# Engineering a minibinder against a DjlA domain protein

The target was the co-chaperone DjlA N-terminal domain-containing protein from Magnetospirillum.

Target sequence: MFTKEFSLEQRIAACKMCYRMIVADHRVRETEHEILDDIELLMGLRGRISREDLAIAPDLAVFDTDRSRVAVMLQLFAVAFADRQIHDDELEILRRYAHAFGLTAEKFEEIATWGRRHSVLFEQARDIINV

Starting binder sequence: DEEEEEMEEMMEFFEEFLAESGNEEKARKLREVMREYMQLMKEFMASEAEDDEDADEDEAEAAAREESSELLIGMFFNFMRLLMRLFARAIERQ

Co-folded model of the target and the binder:
């Protein structure tokens, strides 16, 4: 559970970051609601945060160590690749988050490469369980 | 170590859950995917340690190792929870 990794305020901000990334692709799909529900569950916030609250801009300052910044970026990339490909709008938002965190372009590409490899493994697991 | 044992216990739990559903072949294949996932996370964390070799403080290094272990566990649990939800949804659709 991410509750040991992130404080409550960090978990709220992470959900808001995921929400903004998901809605940025300008395509609302039925699976996006399931993804948002999954994110809320993973952050221990299911039933405790509304979709109206998620639309409020995240407070990025709550990620005040390099480790917390990398950790939330890994989570965001895992979400972005959940549907097998990342859209340009999602990638632009991820670049803006990385810039706000002071991450180098090299670090961003390392995280993105991890995200692509994560996506391959998640897709393999989905195929195995036939969903 | 203790973190690796926790991850193995979570893998065994999920595999037993699938096996009780009559999906022993799928449980075995999923174990291999989970092993590769753990390797991916270990490789990423090793790359992070190389980037931190310029750190000057012993206290900072100890904190970094602890944070890396917690990150590995957190991402593993997130991966497992998402798979459990996908499985539960597939059952509900039947």
């Amino acid at each position: 559970m991410f509750t040991k990794e992130f404080s409550l305020e960090q978990r709220i901000a992470a959900c808001k970051m995921c929400y903004r990334m998901i809605v940025a692709d300008h395509r609302v799909r039925e699976t996006e609601h399931e993804i948002l529900d999954d994110i809320e569950l993973l952050m221990g916030l299911r039933g405790r945060i509304s979709r109206e609250d998620l639309a409020i801009a995240p407070d990025l300052a709550v990620f005040d160590t390099d480790r917390s910044r990398v950790a939330v970026m890994l989570q965001l990339f895992a979400v972005a690749f959940a549907d097998r490909q990342i859209h340009d709008d999602e990638l632009e938002i991820l670049r803006r988050y990385a810039h706000a965190f002071g991450l180098t372009a090299e670090k961003f590409e390392e995280i993105a490469t991890w995200g692509r490899r994560h996506s391959v493994l998640f897709e393999q697991a989905r195929d195995i369980i036939n969903v | 170590d203790e973190e690796e044992e926790e991850m193995e216990e979570m893998m065994e739990f999920f595999e037993e859950f699938l096996a009780e559903s009559g999906n022993e072949e799928k449980a075995r294949k999923l174990r291999e995917v989970m092993r590769e996932y753990m390797q991916l996370m270990k490789e990423f964390m090793a790359s992070e340690a190389e980037d931190d070799e310029d750190a000057d403080e012993d206290e900072a290094e100890a904190a970094a190792r602890e944070e890396s272990s917690e990150l590995l566990i957190g991402m593993f649990f997130n991966f497992m929870r998402l798979l459990m939800r996908l499985f539960a949804r597939a059952i509900e659709r039947q």

Every structure and every effect on binding described here was computed rather than measured.

## The end of helix 3 and the face of helix 2

The first candidate, L86M in binder helix 3, was predicted to boost binding. Leucine had rested against target Phe122, Arg126 and Val131; methionine kept the first two and exchanged Val131 for Ile129. Its flexible, unbranched chain may have fitted this largely nonpolar patch better. This candidate became the template, the design on which further replacements were made.

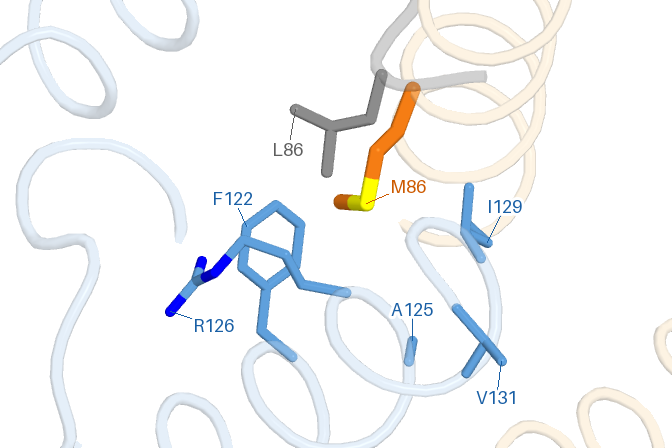
L86M near target Phe122, Arg126, Ile129 and Val131, with the old side chain gray, the new one orange and target residues blue. The close-ups each come from a single predicted structure, whose polar contacts are dashed; the text counts only contacts that most of the models share.

L30N+R85M was predicted to diminish binding sharply. In helix 2, Asn30 only grazed target Ala125, Ile128 and Ile129, which leucine had covered. In helix 3, Met85 gave up a salt bridge to target Asp38. Either loss could have been responsible.

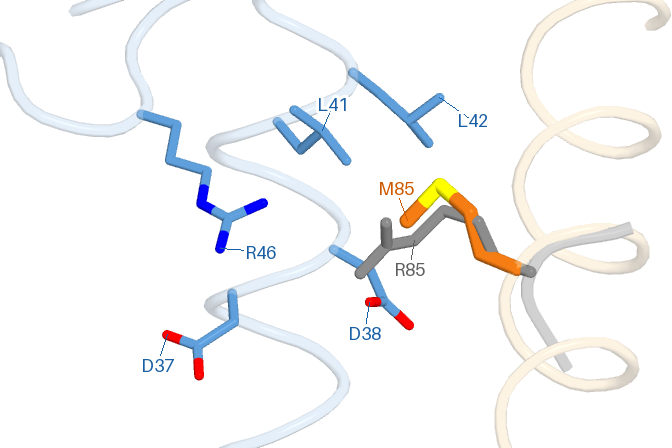
R85M beside target Asp38, Leu41, Leu42 and Arg46.

With L40R+F44M+F79T, predicted binding was greatly diminished, and the binder could not be placed reliably. The original side chains had together covered a surface including target Leu74, Trp114, His118 and Phe122. Removing two aromatic rings while adding a charge probably disrupted this hydrophobic center.

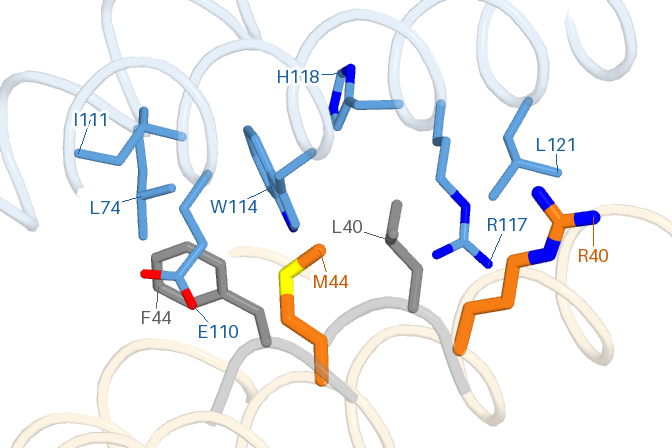
F44M and L40R, laid onto the template's pose, near target Leu74, Trp114, Arg117 and His118.

The pair E48L+R89S was predicted to diminish binding. Leu48 reached target Val70 but surrendered a salt bridge to target Lys107, while Ser89 lost arginine's bridges to target Glu34 and Asp38. The new nonpolar contact apparently did not repay the lost charge pairing.

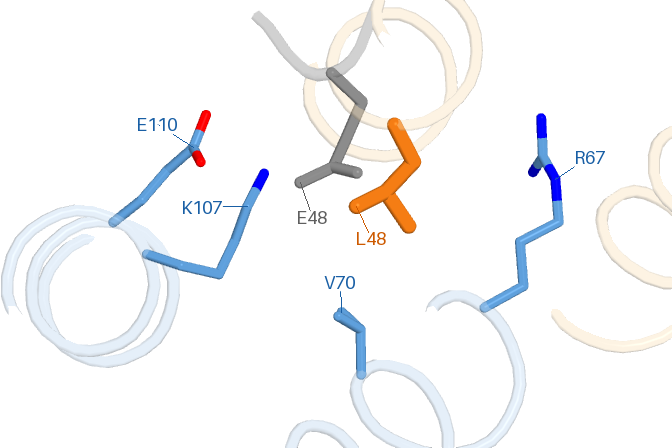
E48L among target Arg67, Val70, Lys107 and Glu110.

M34L left predicted binding essentially unchanged and was not kept. Neither side chain at this helix 2 position touched the target consistently, which fitted the neutral result.

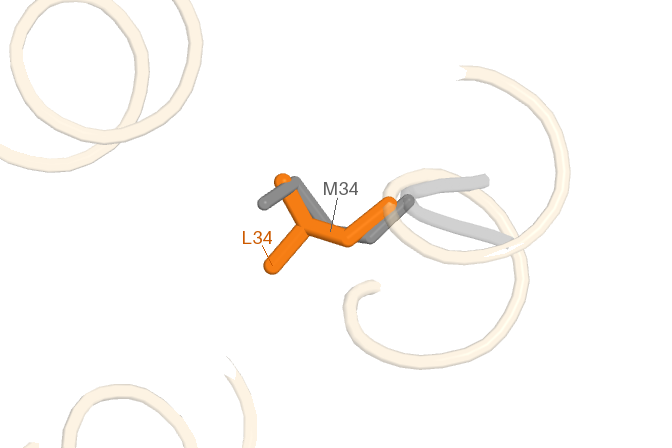
M34L, with no target residue close enough to be drawn.

## Around target Trp114 and Phe122

F44W+L82Q was predicted to boost binding and became the template. In helix 2, the larger Trp44 ring retained target Leu74, Ile111 and Trp114, trading Val70 for Glu110. In helix 3, Gln82 left target Leu42, stayed against Phe122 and formed a hydrogen bond to Asp38. Broader aromatic packing or the new polar bond might have explained the gain.

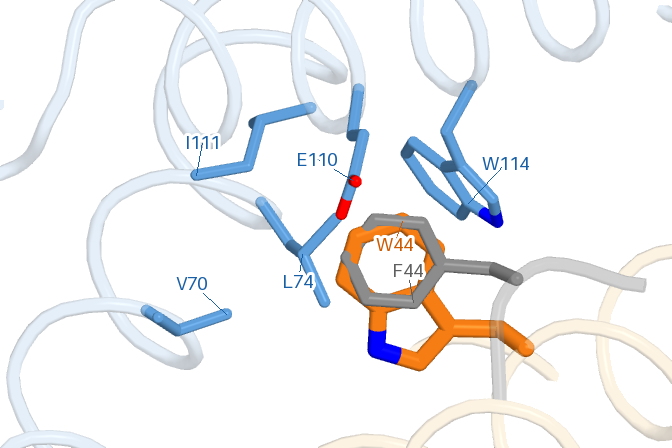
F44W among target Val70, Leu74, Glu110, Ile111 and Trp114.

One helical turn from binder Trp44, L40F was predicted to diminish binding. Phenylalanine preserved leucine's contacts with target Trp114, Arg117 and His118 and added Leu121, so the local contacts did not explain the decline. Binder Ala64 and Arg65 lost contacts elsewhere, suggesting that the extra bulk altered how the helices sat.

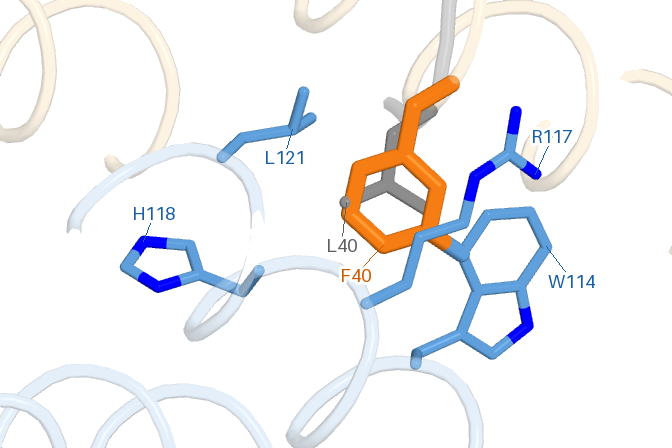
L40F against target Trp114, Arg117, His118 and Leu121.

For R65Y+F79Y, the prediction was greatly diminished binding. Tyr65 lost touch with target Arg67. Tyr79 remained against target His118 and Phe122 but exchanged packing with Leu121 for hydrogen bonds to the target backbone. Burying a hydroxyl may have cost more than those bonds returned, although neither helix 3 replacement was tested alone.

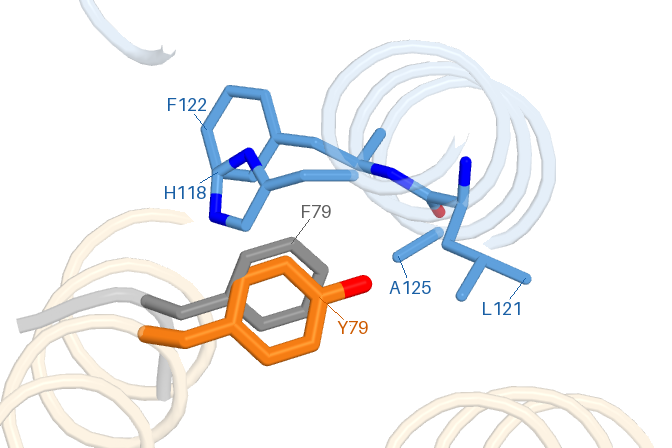
F79Y beside target His118, Leu121, Phe122 and Ala125.

## Helix 3 and the target's termini

The candidate W44F+S68V+F77I was predicted to diminish binding. Phe44 returned from target Glu110 to Val70, Val68 touched target Arg67 as serine had, and Ile77 lost phenylalanine's contact with target Met1. The decline could not be assigned to the removal of tryptophan alone.

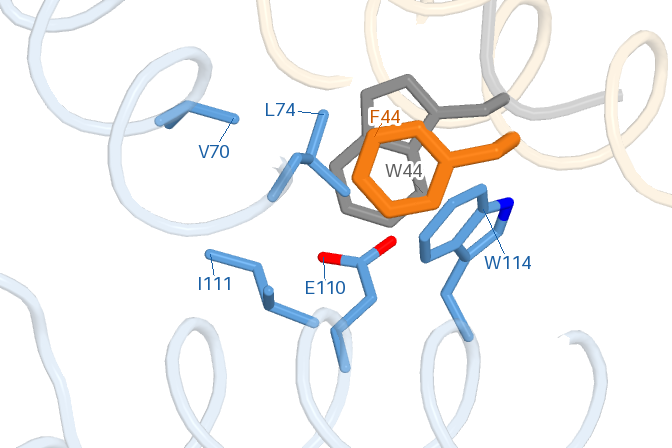
W44F near target Val70, Leu74, Glu110 and Trp114.

By itself, F77I also diminished predicted binding. The contact with target Met1 disappeared again, as did that between binder Met41 and target Trp114. The shorter, branched isoleucine probably lacked the ring's reach, and may have accounted for the preceding result.

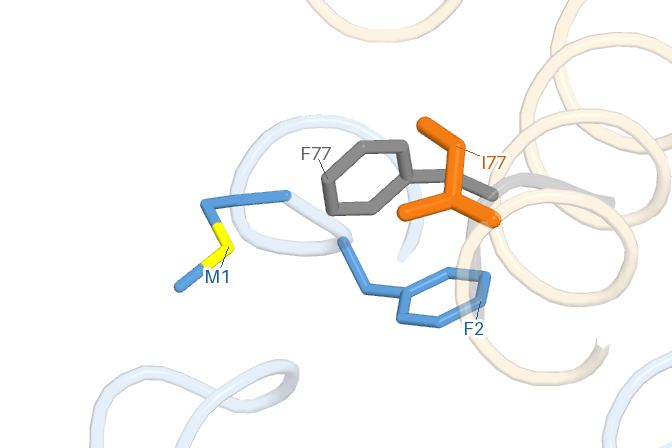
F77I beside target Met1 and Phe2.

A90H, near the end of helix 3, made no appreciable difference to predicted binding. Alanine had only brushed target Ile129 and Asn130, whereas histidine lay against Ile129 and hydrogen-bonded to its backbone. These added contacts apparently offered little net benefit, and the template kept alanine.

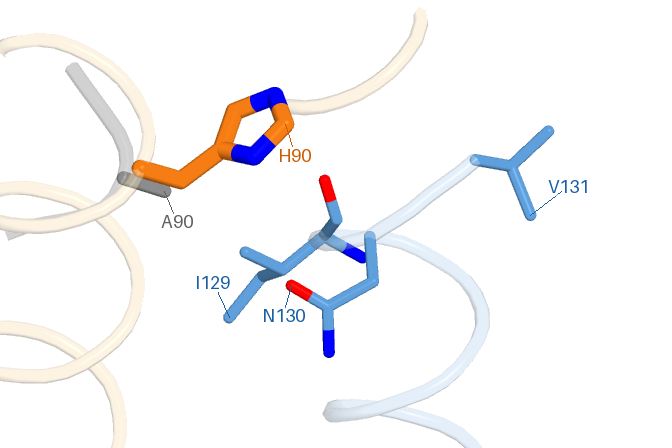
A90H near target Ile129, Asn130 and Val131.

Predicted binding also held steady with E70N, which was set aside. Asparagine stayed against target Glu5 while removing the negative charge beside it, suggesting that this repulsion had been a small burden.

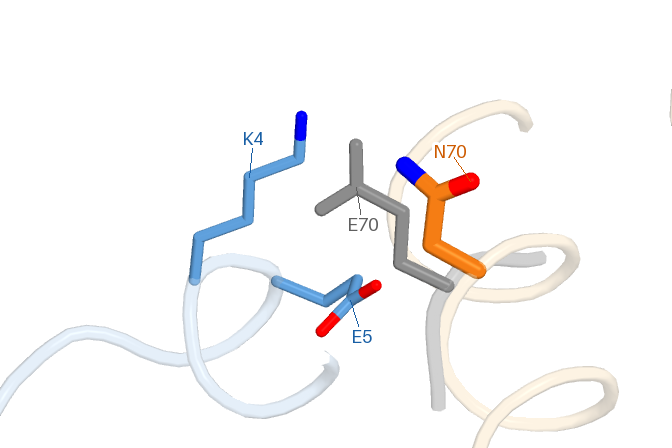
E70N beside target Lys4 and Glu5.

D52L+Q82K was predicted to leave binding about the same and was not adopted. Leu52 in helix 2 forfeited a salt bridge to target Arg67. Lys82 replaced glutamine's hydrogen bond to target Asp38 with a salt bridge, but binder Arg85 lost its own bridge to that residue. The gains and losses may have cancelled.

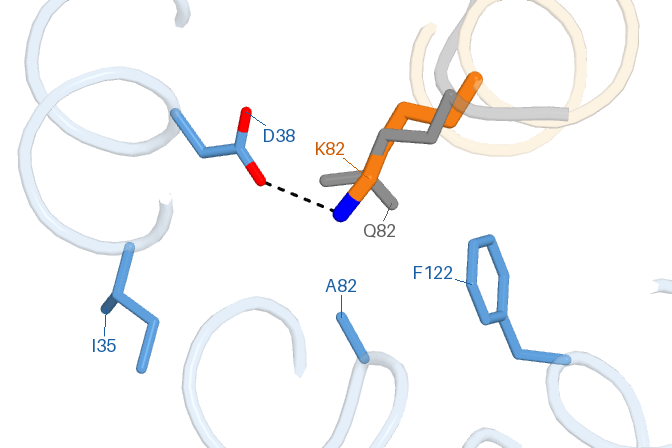
Q82K near target Ile35, Asp38 and Phe122.

Together, the helix 3 replacements E70R+M75I+Q82I were predicted to boost binding, and all were carried forward. Arg70 put a positive charge beside target Glu5 and also reached Lys4. Ile75 kept target Leu74 and Gln75 but released Trp114. Ile82 gave up the hydrogen bond to target Asp38 while resting against that residue and Phe122. Better charge matching and nonpolar fit were both plausible causes, but could not be separated.

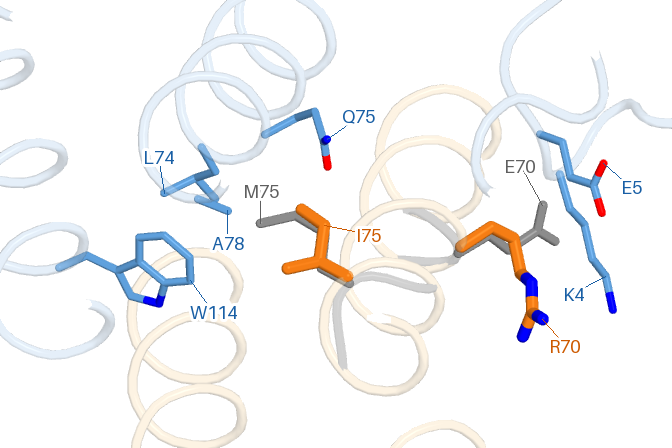
M75I and E70R with target Lys4, Glu5, Leu74, Gln75 and Trp114.

## Along the target's C-terminal helix

L30F+L40F+A63W was predicted to diminish binding severely. Phe30 lost target Ala125, Phe40 again added target Leu121, and position 63 still made no lasting contact. The binder shifted, and its Lys26 lost hydrogen bonds to the backbone of target Ile129 and Val131. L40F had been unfavorable alone, and a second new ring on helix 2 may have worsened the crowding.

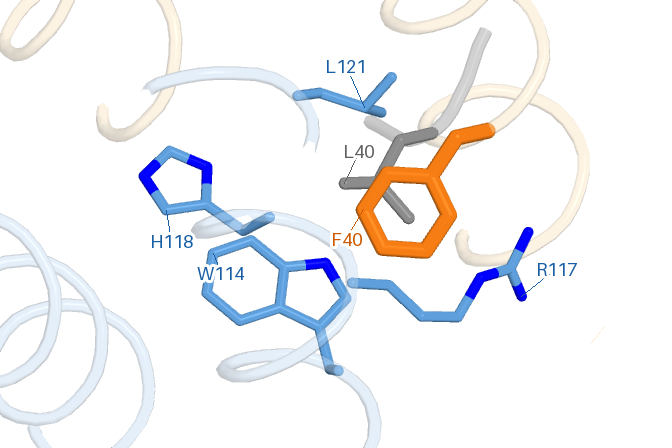
L40F among target Trp114, Arg117, His118 and Leu121.

Y37S+I82F greatly diminished predicted binding. In helix 2, the small Ser37 scarcely reached target His118 and Leu121, which tyrosine had covered. Phe82 kept isoleucine's partners, target Asp38 and Phe122, but neighboring binder Leu83 lost its contact with the latter. A gap at one site or crowding at the other could have contributed.

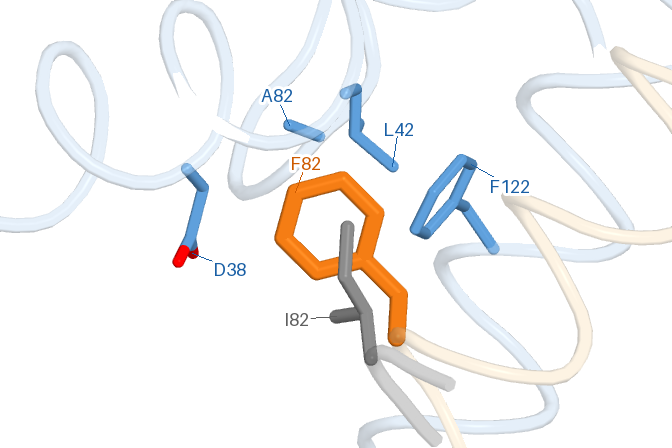
I82F near target Asp38, Leu42 and Phe122.

For L30R+E48R, binding was predicted to diminish steeply, and no dependable arrangement of the complex emerged. In the template, Leu30 had met target Ala125, Ile128 and Ile129, and Glu48 had formed a salt bridge with target Arg67. Arginine probably suited neither the nonpolar patch nor the positively charged neighbor.

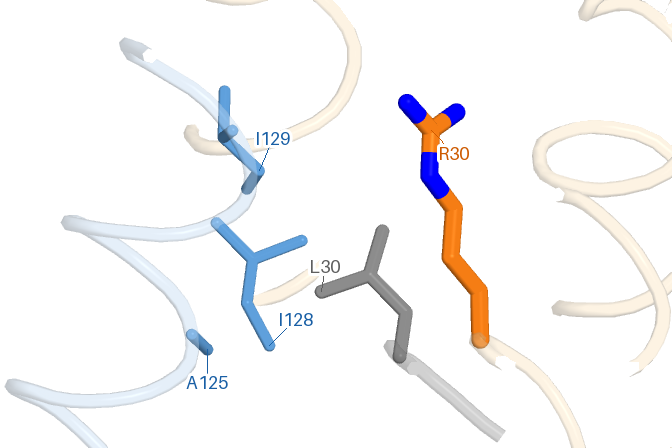
L30R, laid onto the template's pose, beside target Ala125, Ile128 and Ile129.

The combination E43S+M86W+F87M was predicted to diminish binding. Ser43 lost a salt bridge to target Arg117, and Met87 retained little of phenylalanine's contact with target Ile129. Trp86 added target Val131 to methionine's partners, but any benefit was apparently outweighed.

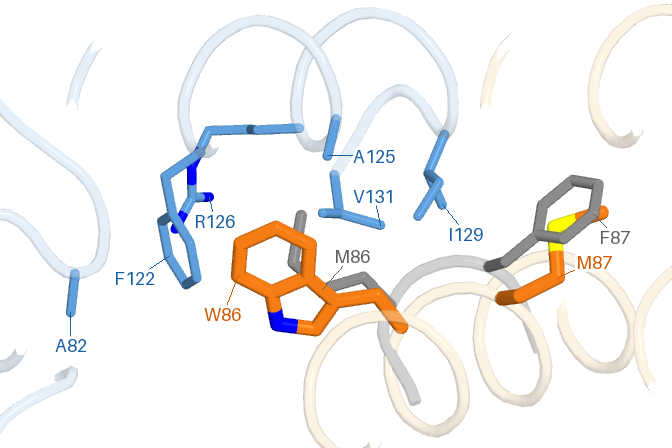
M86W and F87M near target Phe122, Arg126, Ile129 and Val131.

The single replacement L83R in helix 3 was predicted to diminish binding greatly. Leucine had nestled against target Phe122 and Ala125. Arginine left Ala125, reached target His118 and hydrogen-bonded to the backbone of target Phe81. The binder moved, losing contacts at its Lys26 and Leu30, which suggested that this nonpolar site could not accommodate a long, charged chain.

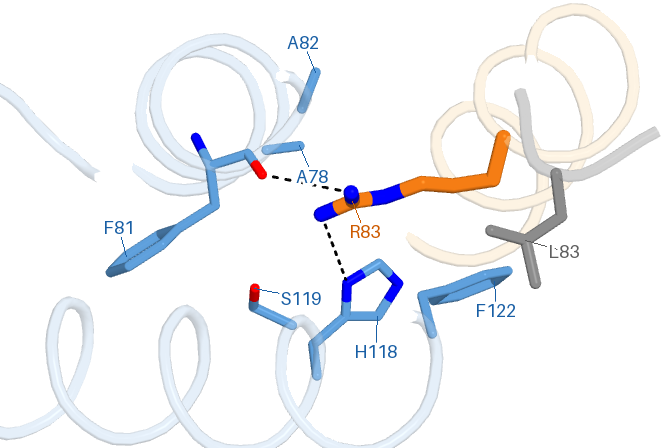
L83R, with the template laid onto the new pose, near target Phe81, His118 and Phe122.

## The whole interface

The best design carried F44W+E70R+M75I+L82I+M86's parent replacement L86M, and was predicted to bind far better than the starting binder, with a confidently modelled interface.

Final binder sequence: DEEEEEMEEMMEFFEEFLAESGNEEKARKLREVMREYMQLMKEWMASEAEDDEDADEDEAEAAAREESSRLLIGIFFNFMRILMRMFARAIERQ

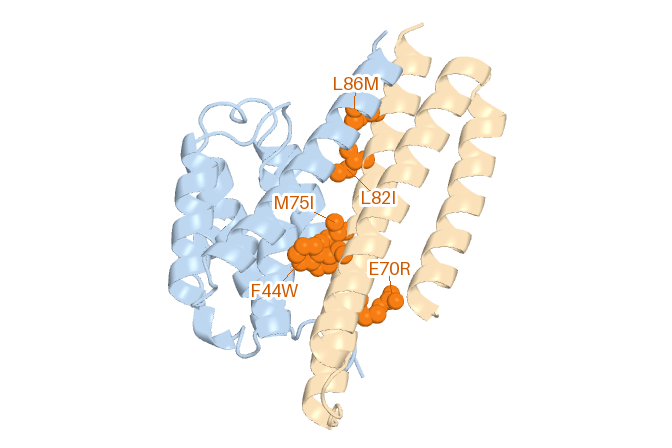
The final complex, with the target pale blue, the binder pale orange and side chains that differ from the start as orange spheres.

The predictions favored a hydrophobic face spread across binder helices 2 and 3. Leucines at binder positions 30, 40 and 83 and the aromatic Tyr37, Trp44 and Phe79 lined the target's C-terminal helix, with Ile75 and Ile82 alongside. Flexible methionine at position 86 was the only replacement shown to help on its own. Position 82 also tolerated polar side chains in combination with other replacements, and phenylalanine was preferred to isoleucine at 77, although its contact did not persist in the final model.

Around this core, the predictions favored complementary charges: acidic binder residues 43, 48, 51 and 52 facing target Arg117, Arg67 and Lys107, and binder arginines 81, 85 and 89 facing target Glu34 and Asp38. They disfavored a charged arginine at 83 and a bulky ring at 40, along with combinations that put polar groups at 30 or 79, shrank Tyr37 or removed salt bridges without compensation. Added contacts alone did not ensure better predicted binding; the favored side chains matched their sites in size and polarity while leaving both helices seated.